The chemical problem at this site is how to cover exposed leucines and prolines while satisfying the glutamines, threonines and aspartate among them. The target is a Roadblock/LAMTOR2 domain-containing protein from Nevskiaceae, and the binder is a nanobody.

Target sequence: MSNPTDHLRQAALQRLLTQLPTLRGAVLARTDGFAVASASQHDFSASRLSAMASSMLALGQATLGELALGDCGSVLVEGRQGKVLLIEVPHPDQPLVLALVGSDDTVTGALLWAARQCVQQLTL

Starting nanobody: EVQLVESGGGLVQPGRSLTLSCAASGFTVSTLSLGWYRQAPGKQRELVAAIIDDLTADADSVKGRFTISRDNAKNSIYLQMNSLRPEDTALYYCAAVDAFRAKYYWGQGTQVTVSS

Folding the sequences together gives this model.
Amino acid sequence: MSNPTDHLRQAALQRLLTQLPTLRGAVLARTDGFAVASASQHDFSASRLSAMASSMLALGQATLGELALGDCGSVLVEGRQGKVLLIEVPHPDQPLVLALVGSDDTVTGALLWAARQCVQQLTL
Amino acid sequence: EVQLVESGGGLVQPGRSLTLSCAASGFTVSTLSLGWYRQAPGKQRELVAAIIDDLTADADSVKGRFTISRDNAKNSIYLQMNSLRPEDTALYYCAAVDAFRAKYYWGQGTQVTVSS
């Protein structure tokens, strides 16, 4: 059964692509890899990315916990050809992850700011 | 103390209306994502209506019959339920989500029973 907010989720991801034209794609997924919404310029494997995202966020949480630096809300992975931002989306029923894939032209500060605004739109 | 408290449930005949209320204390609902869920016996809990960033959505099963609203002055959330059907019988919960703090809140629920 689809979530009644699915159209709001899709619209929020599309706004991200408009706000950040260098993004290659965005996916909202369950931690088991099931994509619940996506928007992209290119095809990519949302389920593999979502599974890796969950593991990375868990490692971030463990790392921050060992250092007494609070909860992990996001992980940024920067490569030579682009970057991936993985961010937790709080949800009352199930944990969700937002994954954003940008190019090396995507400005990191803008990416983080836009992602945090987007997460508020995805919480139900 | 931080809590959400639902009220307004009861026994009603098919075709009638009810308004559910949910009062928040210990936190402010004005910028949060807000939702009403329901759970019938033997079924999974489902989101029936939501406010996200001042936009509303409702489930297909209640499309056009239920309206969620927020009153920031009373720090309260409402569900107007019209044209009630026996299938709407369930325990109704309100929920609020603060994405920035990664916090979410649930009420204890209020029972709605629709039968002749």

Numbering runs sequentially along each chain, without an antibody scheme. The site brings together the target's Pro4 to Leu8 stretch, its Pro90 to Asp93 loop, and a helix end and tail finishing at Leu124. All structures and binding effects here are computed estimates that experiments would have to confirm.

## Trial 1: L32N

With L32N, the modelled complex seems about as tightly bound as the start, which remains the current lead. Leu32 in CDR1 only grazes target Gln120, and Asn32 makes no lasting contact. Some packing shifts elsewhere, but this side chain appears to contribute little.

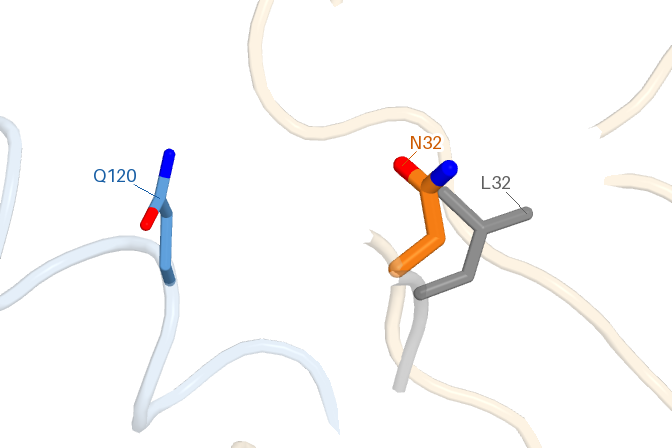
L32N beside target Gln120, with the old side chain in gray, the new one in orange and the target in blue. Throughout, dashed lines are the polar contacts of just the one model drawn; the discussion ignores those that don't recur across predictions.

## Trial 2: D58F

With D58F, the binder is expected to bind far less tightly. Asp58 in CDR2 just brushes target Pro4, yet the variant cannot be placed reliably on the target. So slight a contact does not explain the loss.

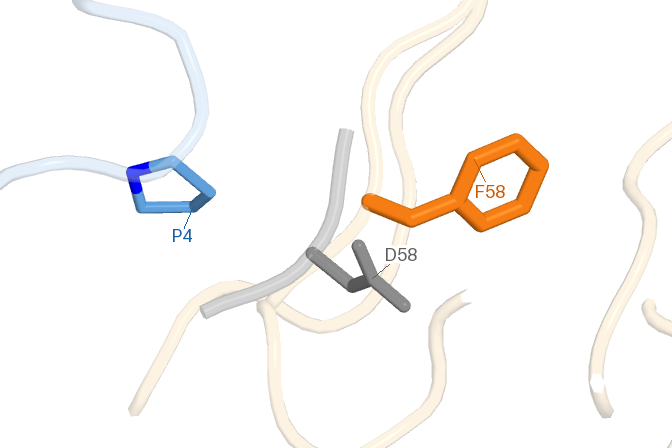
D58F shown with target Pro4.

## Trial 3: I52M

Next is I52M, and the result is predicted to be a much looser binder than the current lead. Ile52 in CDR2 sits against target Leu8, Gln121 and Leu124, while the methionine variant has no convincing bound arrangement. Bridging the two ends of the target chain may depend on isoleucine's compact, branched shape.

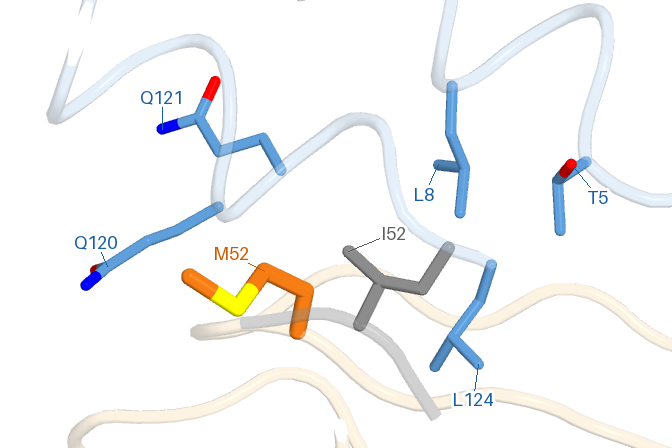
I52M among target Thr5, Leu8, Gln121 and Leu124.

## Trial 4: S33T

Were the binder to take on S33T, the predicted result would be a large loss of binding. Ser33 in CDR1 hydrogen-bonds to the target's Gln120 backbone and Thr123, and rests against Leu124. Threonine keeps the hydroxyl, but no dependable complex emerges, perhaps because its extra methyl causes crowding close to the backbone.

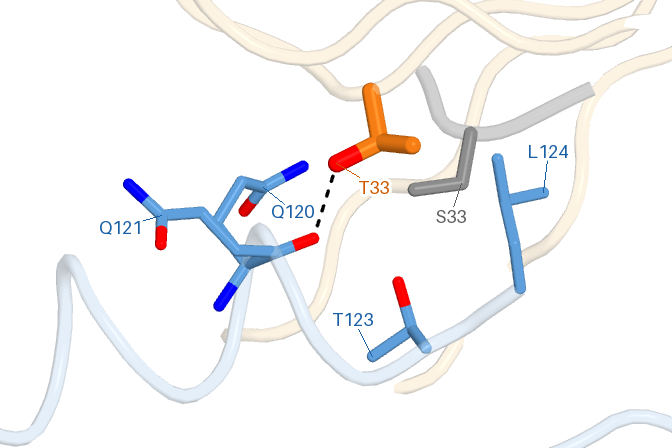
S33T with target Gln120, Gln121, Thr123 and Leu124.

## Trial 5: L34M

After L34M, computed binding improves, and this variant becomes the current lead. Both side chains at this CDR1 position make only glancing contact with target Leu124. Elsewhere, binder Tyr37 gains a hydrogen bond to target Asp93, while binder Ile52 loses contact with target Leu8. The benefit may be indirect, through the nanobody's internal packing.

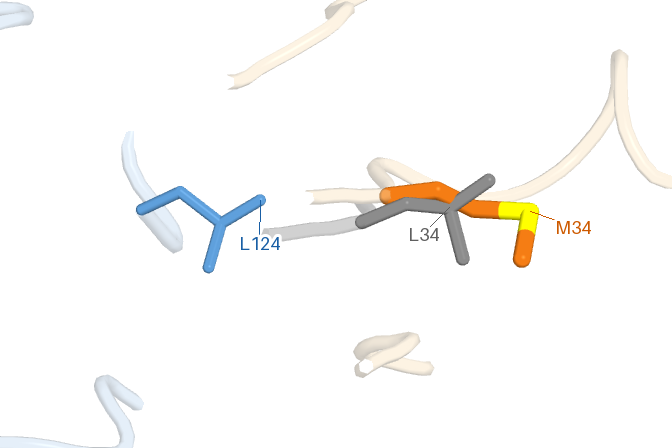
L34M near target Leu124.

## Trial 6: L55E

L55E is predicted to make the binder tighter than the current lead, and it is carried forward. Glu55 in CDR2 lies against target Leu8 just as leucine does, so the contacts alone do not explain the gain. Possibly its methylenes preserve the packing while its carboxylate suits the solvent and nearby target Arg15.

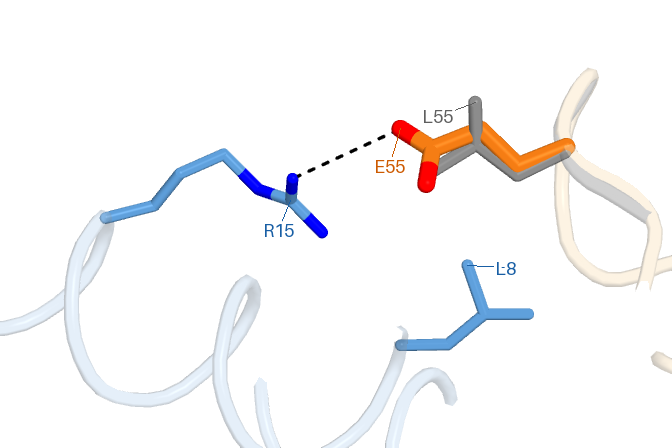
L55E with target Leu8 and Arg15.

## Trial 7: S33N

With S33N, the modelled complex seems more tightly bound, so this substitution joins L34M and L55E in the current lead. Asn33 gives up packing against target Leu124, but keeps serine's hydrogen bonds and adds another to target Gln120. Binder Tyr104 also gains a bond to the target's Pro90 backbone. The amide probably offers more polar pairing without threonine's branch beside the backbone.

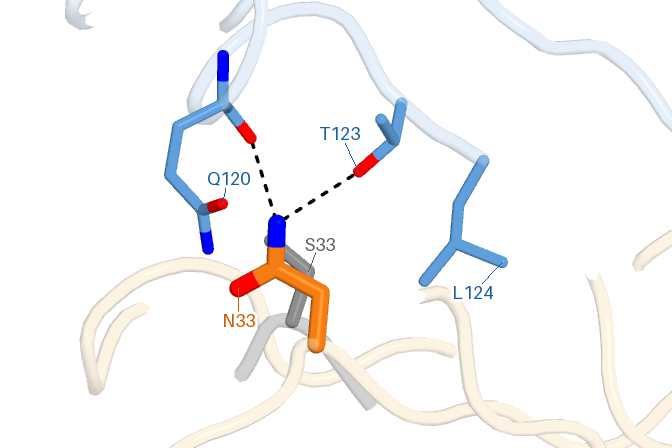
S33N with target Gln120, Thr123 and Leu124.

## Trial 8: A57W

With A57W, the binder is expected to bind much less tightly. Ala57 in CDR2 rests on target Thr5, whereas tryptophan meets target Leu8 instead. The binder's Tyr37 and Leu47 lose their respective contacts with target Leu124 and Pro4, suggesting that the bulky ring shifts the interface.

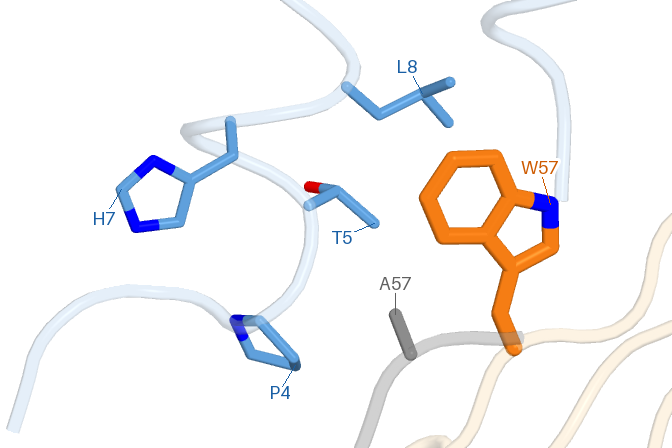
A57W with target Pro4, Thr5, His7 and Leu8.

## Trial 9: E55G

Here the substitution is E55G, giving a far looser predicted binder than the current lead. Glycine has no side chain to replace Glu55's contact with target Leu8, and it may also make CDR2 more flexible.

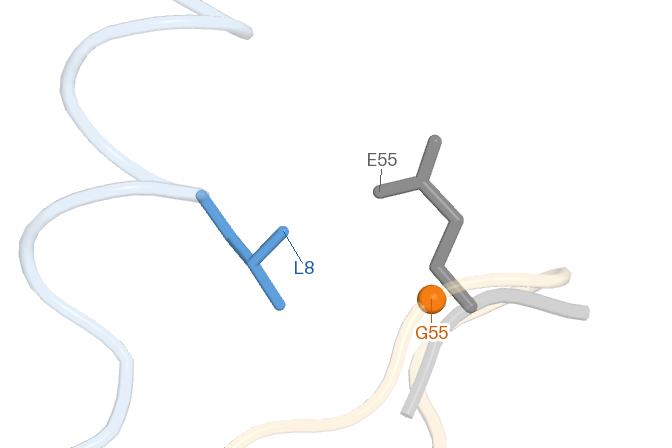
E55G beside target Leu8.

## Trial 10: I52Y

Were the binder to adopt I52Y, a large loss of binding would be expected. In the current lead, Ile52 touches target Thr5, Leu8, Gln121 and Leu124, of which tyrosine retains only Leu124. Binder Glu55 and Ala57 lose their packing too. As with methionine, shape seems to matter more than hydrophobic surface alone.

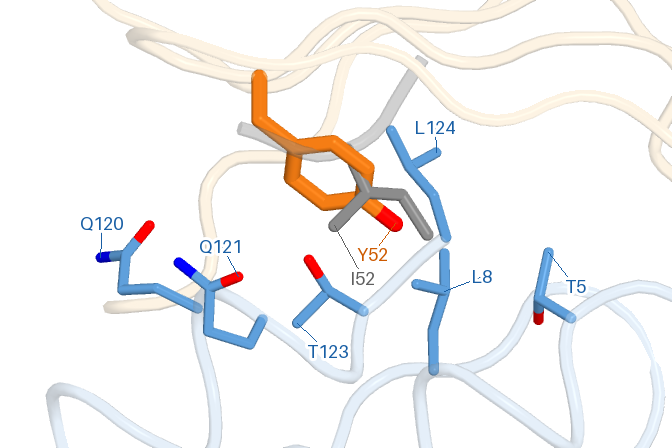
I52Y among target Thr5, Leu8, Gln121 and Leu124.

## Trial 11: G35E

After G35E, predicted binding deteriorates sharply. Gly35 in CDR1 lies just within reach of target Leu124, and the glutamate variant finds no reliable placement. The substitution probably forces both bulk and charge into the space around that leucine.

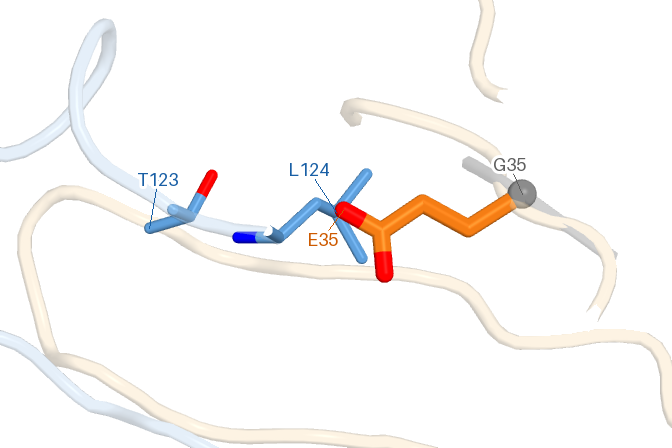
G35E laid onto the earlier design's pose, with target Thr123 and Leu124.

## Trial 12: G35Y

G35Y is predicted to leave the binder far looser than the current lead. Again, glycine's light contact with target Leu124 gives way to an uncertain binding mode. Since an uncharged ring fares poorly too, lack of room is the simpler explanation for both results.

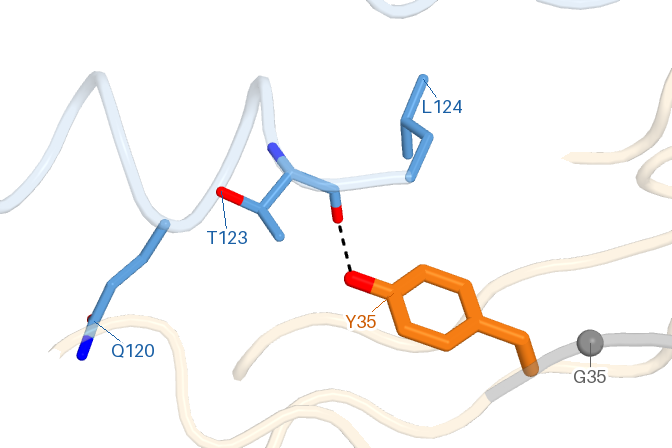
G35Y with target Gln120, Thr123 and Leu124.

## Trial 13: E55Y

With E55Y, the modelled complex seems much more loosely bound. Tyr55 still reaches target Leu8, but target Leu124 loses its packing with binder Tyr37 and its backbone hydrogen bond to binder Tyr104. Touching Leu8 is apparently not enough, and a rigid ring may unsettle the rest of the interface.

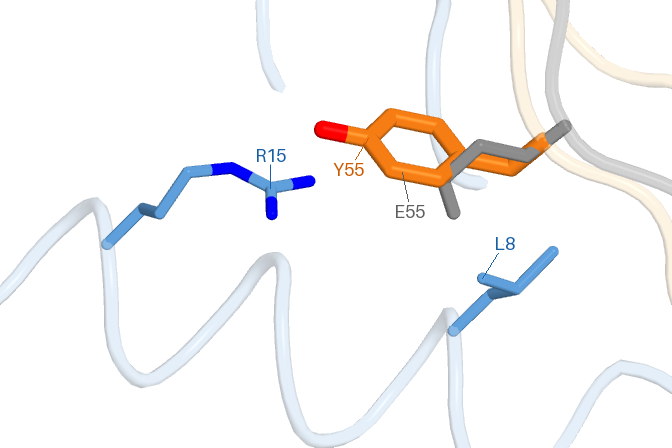
E55Y with target Leu8 and Arg15.

## Trial 14: Y104H

With Y104H, the binder is expected to bind far less tightly. Tyr104 in CDR3 lies against target Pro90, His91, Pro92 and Leu124, and hydrogen-bonds to the backbones of Pro90 and Leu124. Histidine keeps only the Pro92 contact, probably because it is too short to link the target's loop and tail.

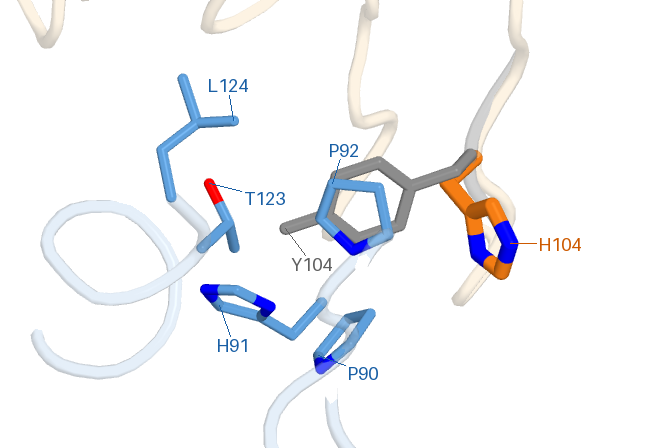
Y104H with target Pro90, His91, Pro92 and Leu124.

## Trial 15: D58I

This time it is D58I, and the variant is predicted to be about as tight a binder as the current lead, which keeps Asp58. Either residue only skims target Pro4, although binder Ala57 now reaches that proline as well. Extra hydrophobicity at this edge seems to buy little.

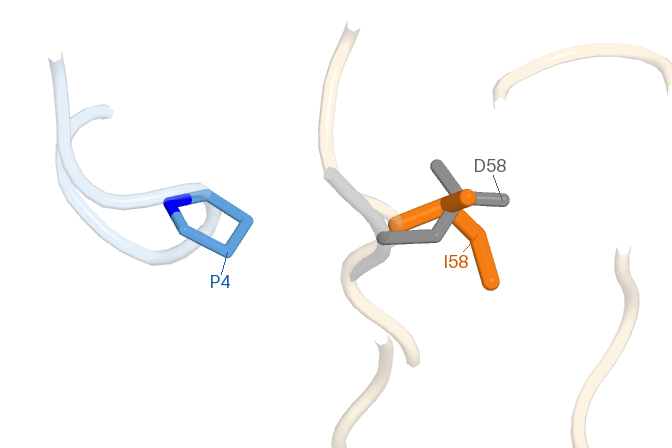
D58I beside target Pro4.

## Trial 16: Y104K

Were the binder to carry Y104K, the computed result would be a steep loss of binding. No trustworthy bound arrangement emerges. Lysine is long, but presumably cannot reproduce the flat ring and hydroxyl that Tyr104 presents to the target's prolines and backbone.

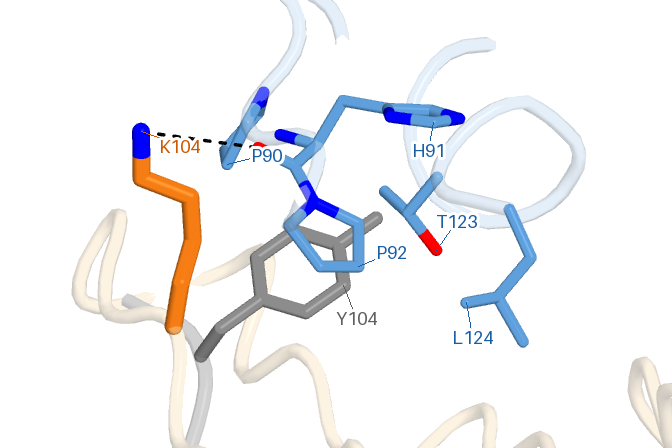
Y104K with target Pro90, His91, Pro92 and Leu124.

## Trial 17: M34L

After M34L, which restores the starting residue, predicted binding deteriorates greatly. Contact with target Leu124 stays marginal, but binder Ala50, Glu55 and Ala57 come away from target Leu124, Leu8 and Thr5, respectively. This fits the idea that Met34 supports the binding surface from within.

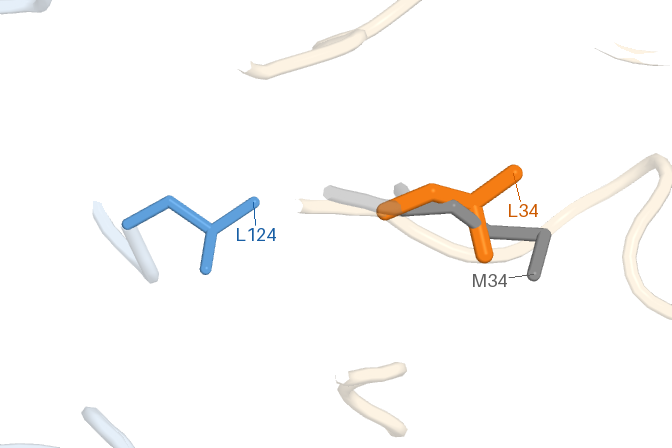
M34L near target Leu124.

## What this target wants

The best design combines S33N, L34M and L55E. It is predicted to bind far better than the start, with moderate confidence in the modelled interface.

Final sequence: EVQLVESGGGLVQPGRSLTLSCAASGFTVSTLNMGWYRQAPGKQRELVAAIIDDETADADSVKGRFTISRDNAKNSIYLQMNSLRPEDTALYYCAAVDAFRAKYYWGQGTQVTVSS

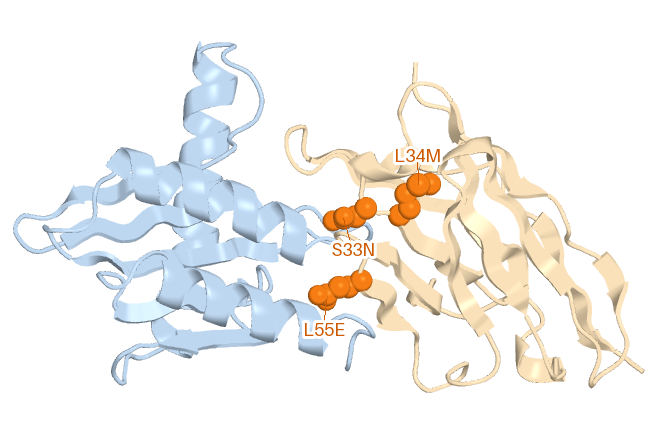
The final complex, with the target in pale blue, the binder in pale orange, and the S33N, L34M and L55E side chains as orange spheres.

The predictions favor a close hydrophobic fit around target Leu124, supplied by binder Tyr37, Leu47, Ala50, Ile52, Val97 and Tyr104. Branched Ile52 also reaches the target's first helix, while Tyr104 offers a ring and hydroxyl to its proline-rich loop. Polar groups complete the fit, with binder Asn33 bonding to target Gln120 and Thr123, and binder Arg45 forming a salt bridge with target Asp93.

On the binder, the predictions also favor methionine at 34, despite its minimal contact, and glutamate at 55 over leucine, glycine or tyrosine. They argue for keeping Gly35 and Ala57 small, and against threonine at 33, phenylalanine at 58, methionine or tyrosine at 52, and histidine or lysine at 104.